# Designing a minibinder against tRNA-specific adenosine deaminase

A phenylalanine on a helix near the target's N terminus sits at the center of this binding site. The target is tRNA-specific adenosine deaminase from Pseudomonadota, and the design is a helical minibinder of 91 residues.

Target sequence: MGINDAFWMAQAYEFALKAKEQGEVPVGAVLVADDNVTLLGQGWNQVIQTNDPCAHAELIAIRAAATRLHNYRLLNTTLYVTLEPCSMCAGALIHARIARLVFATRDFKAGAAGSVYNLLQGYPLNHQVQIDEGIMQQPCATLLADFFKNRR

Starting binder: DKDEREIEKLIKKMREAYEKLKKATTKKEKREAAEEFIKYFKKLERFLKRKGRKLTQSQEDEIAMMAAAVIQLNFEDLQIELLATIQEIAN

In silico complex, binder last:
Amino acid sequence: MGINDAFWMAQAYEFALKAKEQGEVPVGAVLVADDNVTLLGQGWNQVIQTNDPCAHAELIAIRAAATRLHNYRLLNTTLYVTLEPCSMCAGALIHARIARLVFATRDFKAGAAGSVYNLLQGYPLNHQVQIDEGIMQQPCATLLADFFKNRR
Amino acid sequence: DKDEREIEKLIKKMREAYEKLKKATTKKEKREAAEEFIKYFKKLERFLKRKGRKLTQSQEDEIAMMAAAVIQLNFEDLQIELLATIQEIAN
Repeated sequence: MGINDAFWMAQAYEFALKAKEQGEVPVGAVLVADDNVTLLGQGWNQVIQTNDPCAHAELIAIRAAATRLHNYRLLNTTLYVTLEPCSMCAGALIHARIARLVFATRDFKAGAAGSVYNLLQGYPLNHQVQIDEGIMQQPCATLLADFFKNRR
Repeated sequence: DKDEREIEKLIKKMREAYEKLKKATTKKEKREAAEEFIKYFKKLERFLKRKGRKLTQSQEDEIAMMAAAVIQLNFEDLQIELLATIQEIAN
């Protein structure tokens, strides 16, 4: 992983800060085309403000990209997200046919890209997702830890 | 090593511009700080190419965080310059 992945994860982190400003769990996501310069979609956690248990950063970014491209298949794209996806979002990544997932920090309670289980690899799927992890892990983990400490 | 010292000197200049950006209160001040950041980032890119040097992961991460903040200012012409510089370093 190089400066392109670092830059796009930093963009996802900026969207996580927007979620924090809104009193939401601070998770941010961006979906990037294979040219490494085109932002196709972005999102941040909005479950509380929208009363929508599915309004996760990943789904918001995927829906924005699908609308922009007029296509629910998001081939050859990379999703950057500050926290390991849950099972709901992992399923959405498969349905969207994204090529690559990059996440910053693991979710040891709900992570479905390797922590609790791996829904993106390792069982018979008609689509496989490349997984990379750890870029900007510490800043993203700290953001989440501070949020939960200060909210309880 | 003198090449590594020059790399760190350029990153320090970028960091100084980023700190000005964080303190800026007007659109003009923010644009001036962003232009200064990009100026030194382009100097860094040219130096790396000329010397055949690469950034460390720590250096890439710090630069990426600052660049992401500059992008969020939404100066379209500066966004184009910044993304082009990132691509040159990545190549």

That phenylalanine is the target's Phe7, and the binder meets it with helices 3 and 4. All structures and binding outcomes here come from computation, and none is measured. Each variant is built on the best design so far and compared with it.

## Ala69 to Val

Q: What happens when Ala69, on binder helix 3, becomes Val?

A: The variant ranks higher, and Val69 is carried forward. Both side chains only graze the target's Glu14. Valine adds nonpolar bulk, but the contacts do not explain the gain.

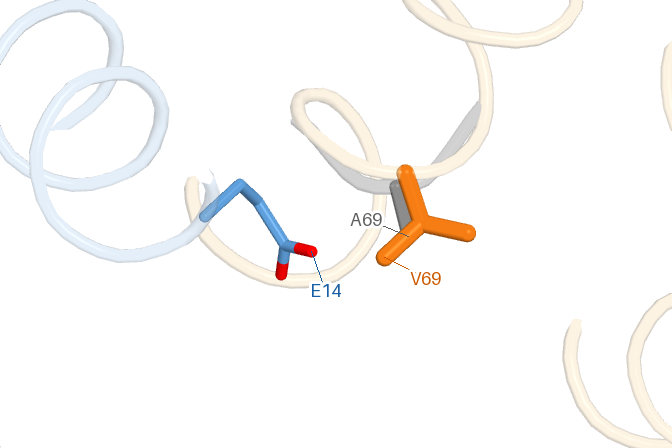
Ala69 to Val, with the old side chain in gray, the new one in orange and the target's Glu14 in blue. Only one of the repeated predictions is pictured each time, with dashes for its possible hydrogen bonds; the text follows the consensus of the predictions, so the two can differ.

## Ile86 to Tyr

Q: How does swapping Ile86 to Tyr on helix 4 fare?

A: It is strongly disfavored by the calculation. Ile86 rests against the target's Asn4 and Phe7, whereas the tyrosine variant cannot be placed reliably on the target. The large ring may not fit here.

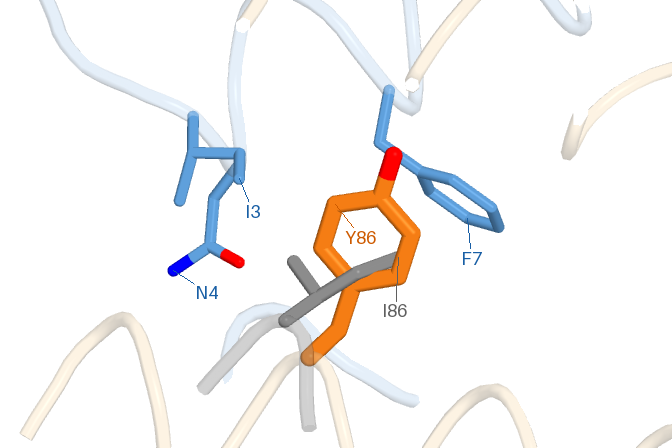
Ile86 to Tyr, with the target's Ile3, Asn4 and Phe7.

## Glu60 to Tyr

Q: What comes of changing Glu60 to Tyr on helix 3?

A: The design ranks lower. Either residue lies against the target's Gly2 and Ile3. Elsewhere, binder Phe41 gains contact with Ile3, while binder Ile86 loses the target's Asn4. A flexible, charged side chain may suit this spot near the target's N terminus better than a ring.

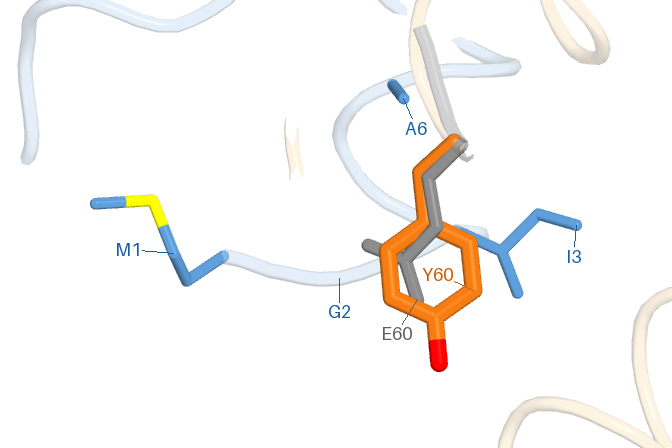
Glu60 to Tyr, with the target's Met1, Gly2, Ile3 and Ala6.

## Gln57 to Leu, Glu60 to Val and Ala68 to His

Q: What if helix 3 takes Gln57 to Leu, Glu60 to Val and Ala68 to His together?

A: The variant ranks far lower, with no dependable model of the complex. Beforehand, Gln57 brushes the target's Met1 and Ile135, and Glu60 meets its Gly2 and Ile3. Ala68 nestles against its Ala10 and Gln11, with a backbone hydrogen bond to the latter. Histidine could crowd that close approach, but no single swap can be blamed.

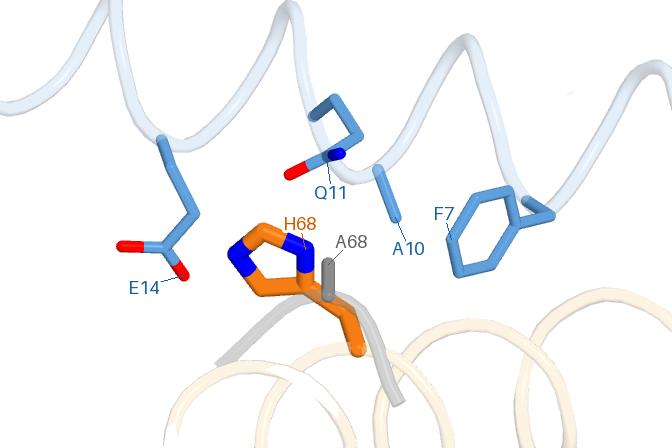
Ala68 to His, with the target's Phe7, Ala10, Gln11 and Glu14.

## Ile86 to Val

Q: How does the design respond to shortening Ile86 to Val?

A: It is expected to be a weaker binder. Valine keeps contact with the target's Phe7 but touches Ile3 in place of Asn4. Since both a larger and a smaller residue lose ground, isoleucine seems well matched to the space.

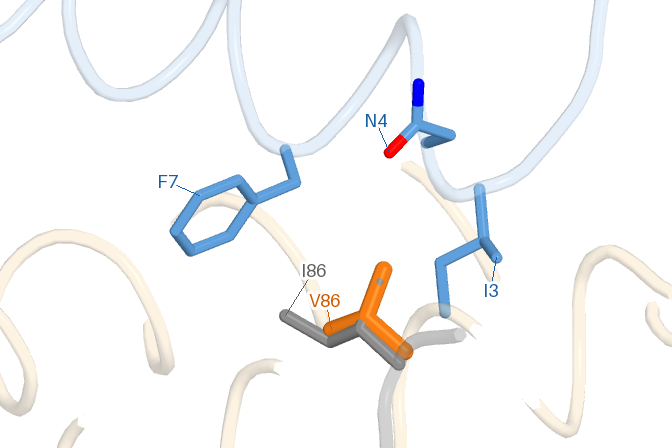
Ile86 to Val, with the target's Ile3, Asn4 and Phe7.

## Gln57 to Phe, Leu83 to Ile and Ile86 to Val

Q: What about Gln57 to Phe on helix 3, with Leu83 to Ile and Ile86 to Val on helix 4?

A: The combination is computed to be very unfavorable. Phe57 only skims the target's Met1, Ile83 meets its Val37 as well as Phe7, and Val86 again trades Asn4 for Ile3. Binder Leu82 gains contact with Phe7, but Ala64 loses it, and Ala68 loses its backbone hydrogen bond to the target's Gln11. The drop exceeds that for Val86 alone, suggesting that at least one other swap adds to the cost.

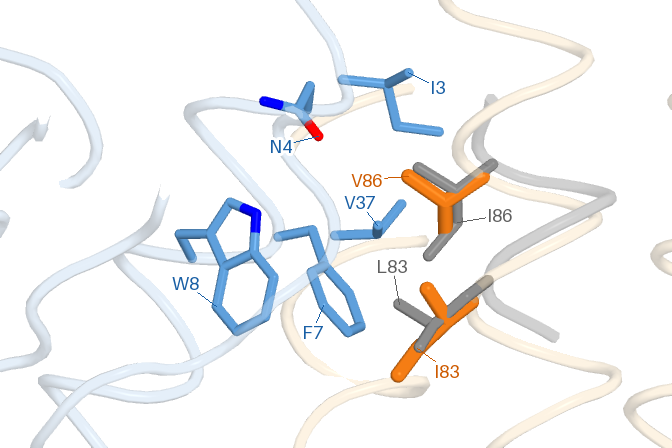
Ile86 to Val and Leu83 to Ile, with the target's Ile3, Asn4, Phe7, Trp8 and Val37.

## Ala64 to Val

Q: Where does Ala64 to Val, on helix 3, leave the design?

A: It ranks far lower. Alanine sits against the target's Ala6 and Phe7, and valine also reaches Ile3. However, binder Glu60 loses the target's Gly2, and binder Ile86 loses Asn4. The branched side chain may act as a wedge, making one contact while loosening others.

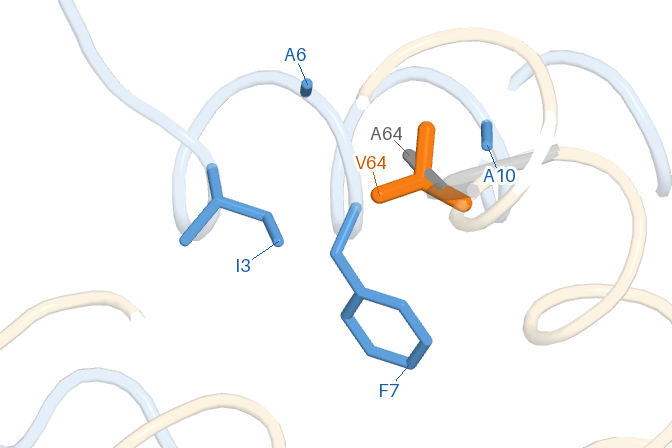
Ala64 to Val, with the target's Ile3, Ala6, Phe7 and Ala10.

## Gln57 to Trp

Q: What is the effect of Gln57 to Trp by itself?

A: The calculation disfavors it. Glutamine lightly touches the target's Met1 and Ile135, while tryptophan finds no lasting contact. Its broad ring system probably goes without a partner at this edge of the interface.

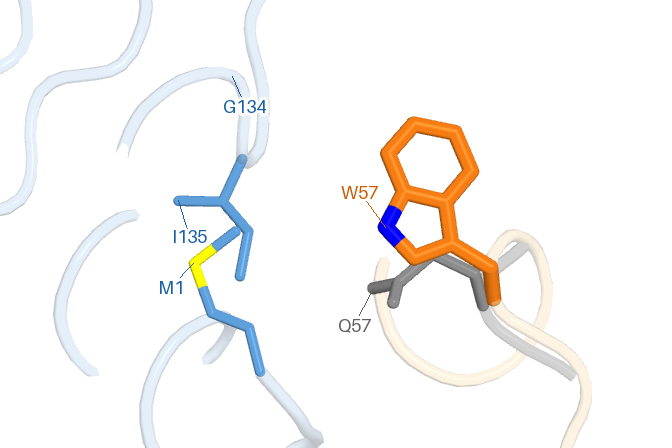
Gln57 to Trp, with the target's Met1, Gly134 and Ile135.

## Ala64 to Gly, Ala67 to Gly and Ile71 to Tyr

Q: How do Ala64 to Gly, Ala67 to Gly and Ile71 to Tyr fare together on helix 3?

A: The variant is favored by the calculation, and all three swaps are kept. Both alanines press on the target's Phe7, whereas the glycines only brush it. Tyr71 contacts the target's Phe7 and Gln11, where Ile71 in the preceding design meets only Phe7. Binder Phe41, Leu82 and Leu83 also gain contacts with the target's Ile3, Phe7 and Val37, respectively.

Glycine usually costs helix stability, but here the extra room may let the binder settle around Phe7. The credit belongs to the set, since no swap is isolated.

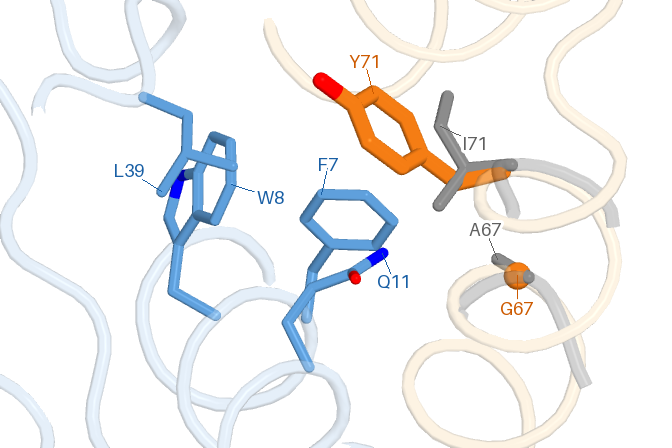
Ile71 to Tyr and Ala67 to Gly, with the target's Phe7, Trp8, Gln11 and Leu39.

## Ala90 to Arg

Q: What follows from Ala90 to Arg, near the end of helix 4?

A: A weaker binder is expected. Alanine hardly reaches the target's Ile3 and Asn4, while arginine lies against Asn4 and hydrogen bonds to it. Binder Gln87 loses its own bond to Asn4, so the design may pay to immobilize a long side chain merely to replace a bond.

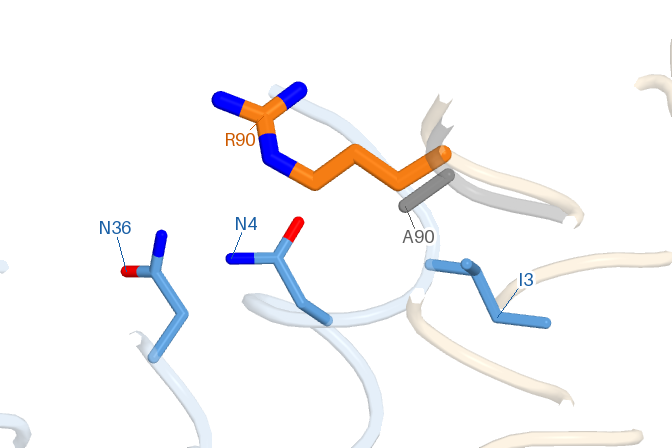
Ala90 to Arg, with the target's Ile3, Asn4 and Asn36.

## Gln57 to Arg

Q: How does Gln57 to Arg compare with the best design so far?

A: It ranks about level, so Gln57 stays. Arginine turns a glancing contact with the target's Met1 into a hydrogen bond to its backbone. At the rim, competition from water may leave such a bond worth little.

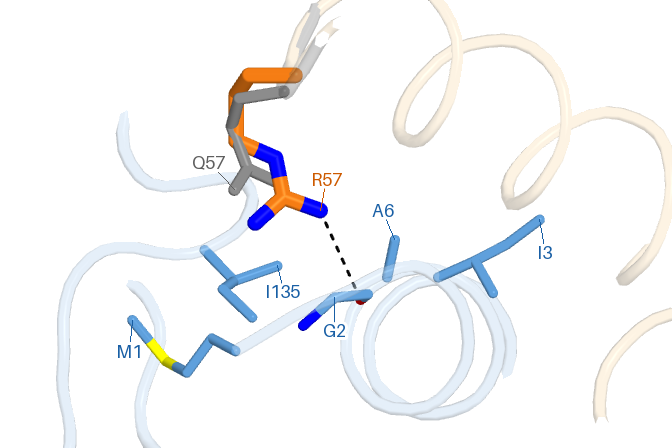
Gln57 to Arg, with the target's Met1, Gly2, Ile3, Ala6 and Ile135.

## Phe41 to Tyr

Q: What does Phe41 to Tyr do on helix 2?

A: The ranking is essentially unchanged, and Phe41 remains. Both rings lean on the target's Ile3, and the added hydroxyl appears to contribute little. Binder Met65 gains contact with the target's Tyr13 without evident benefit.

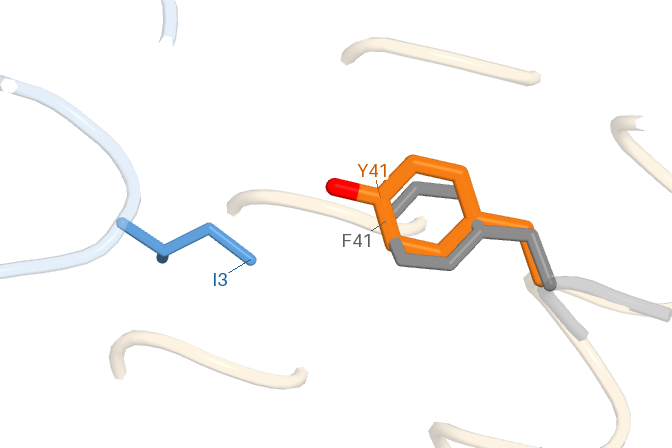
Phe41 to Tyr, with the target's Ile3.

## Met65 to Leu

Q: What happens with Met65 to Leu on helix 3?

A: The swap is computed to be roughly neutral and is not kept. Leucine preserves methionine's contact with the target's Met136 and adds Tyr13. Either nonpolar side chain seems adequate for this patch.

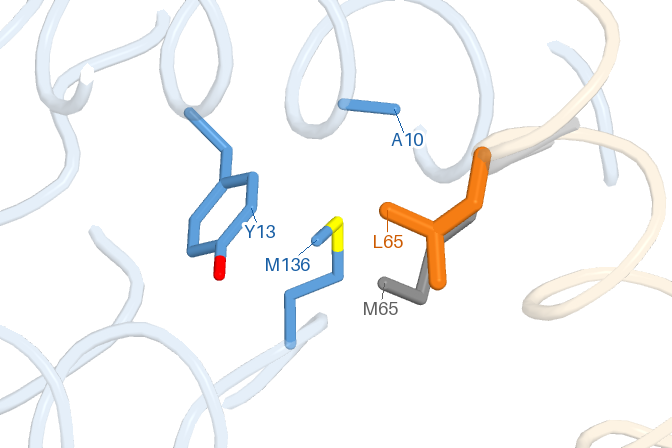
Met65 to Leu, with the target's Ala10, Tyr13 and Met136.

## Gln72 to His

Q: How does Gln72 to His, on helix 3, turn out?

A: It ranks lower. Glutamine hydrogen bonds to the target's Gln11 and lies along Glu14. Histidine keeps Glu14 and reaches the target's Phe15 but lacks the bond, which probably matters more than the added contact.

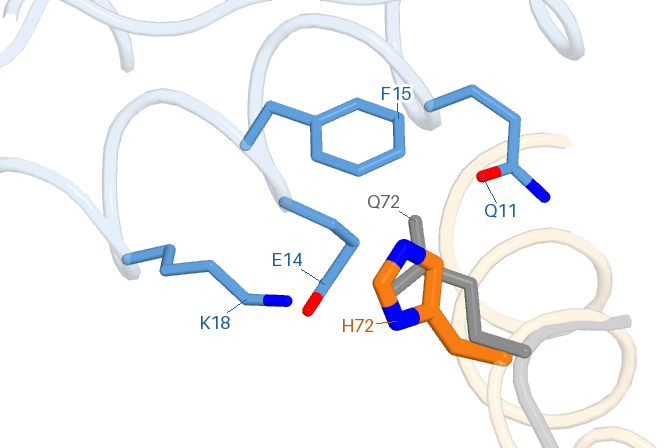
Gln72 to His, with the target's Gln11, Glu14, Phe15 and Lys18.

## Asp61 to Glu

Q: What results from Asp61 to Glu on helix 3?

A: The variant is expected to be a stronger binder, and Glu61 is kept. Aspartate only skims the target's Ala6 and Ile135. Glutamate rests against its Ile135 and Met136 and hydrogen bonds to the Met136 backbone, while binder Met65 picks up Tyr13. One extra methylene apparently brings the same charged group within reach of a partner.

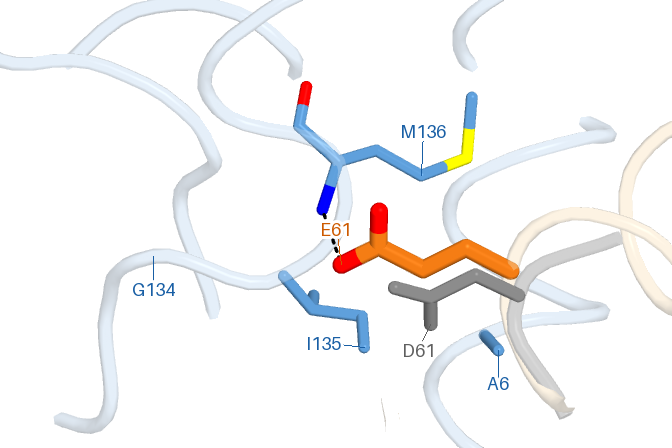
Asp61 to Glu, with the target's Ala6, Gly134, Ile135 and Met136.

## The resulting design

The best design overall ranks far higher than the start. It carries Asp61 to Glu, Ala64 to Gly, Ala67 to Gly, Ala69 to Val and Ile71 to Tyr.

Final binder: DKDEREIEKLIKKMREAYEKLKKATTKKEKREAAEEFIKYFKKLERFLKRKGRKLTQSQEEEIGMMGAVVYQLNFEDLQIELLATIQEIAN

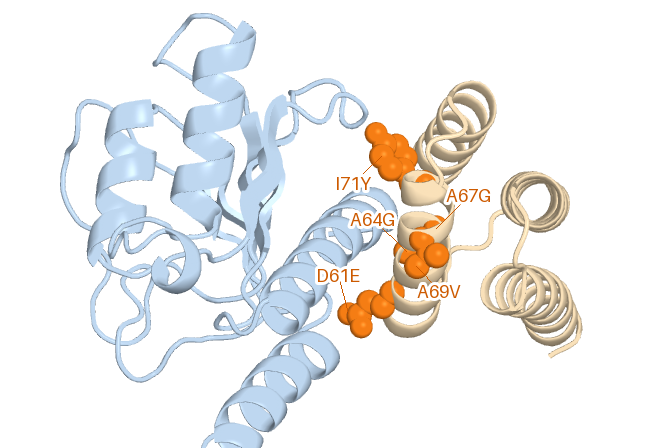
The final complex, with the target in pale blue, the binder in pale orange and side chains that differ from the start as orange spheres.

## What this target wants from a binder

The predictions favor surrounding the target's Phe7 with aromatic and aliphatic side chains: binder Tyr71, Leu82, Leu83 and Ile86. Nearby they favor small residues, namely Ala68 and the glycines at 64 and 67 that arrive with Tyr71. Val69 is preferred to alanine for unclear reasons. Binder Phe41, Glu60, Ile86 and Ile89 cover the target's Ile3, and either Met or Leu at 65 serves against its Tyr13 and Met136.

Three polar side chains supply modelled hydrogen bonds: binder Glu61 to the target's Met136 backbone, Gln72 to its Gln11, and Gln87 to its Asp35 backbone.

The predictions disfavor Val at binder position 64, Tyr or Val at 86, Trp at 57, Tyr at 60, His at 72 and Arg at 90. Several of these make a new contact while giving up another, so each swap is best judged across the whole interface.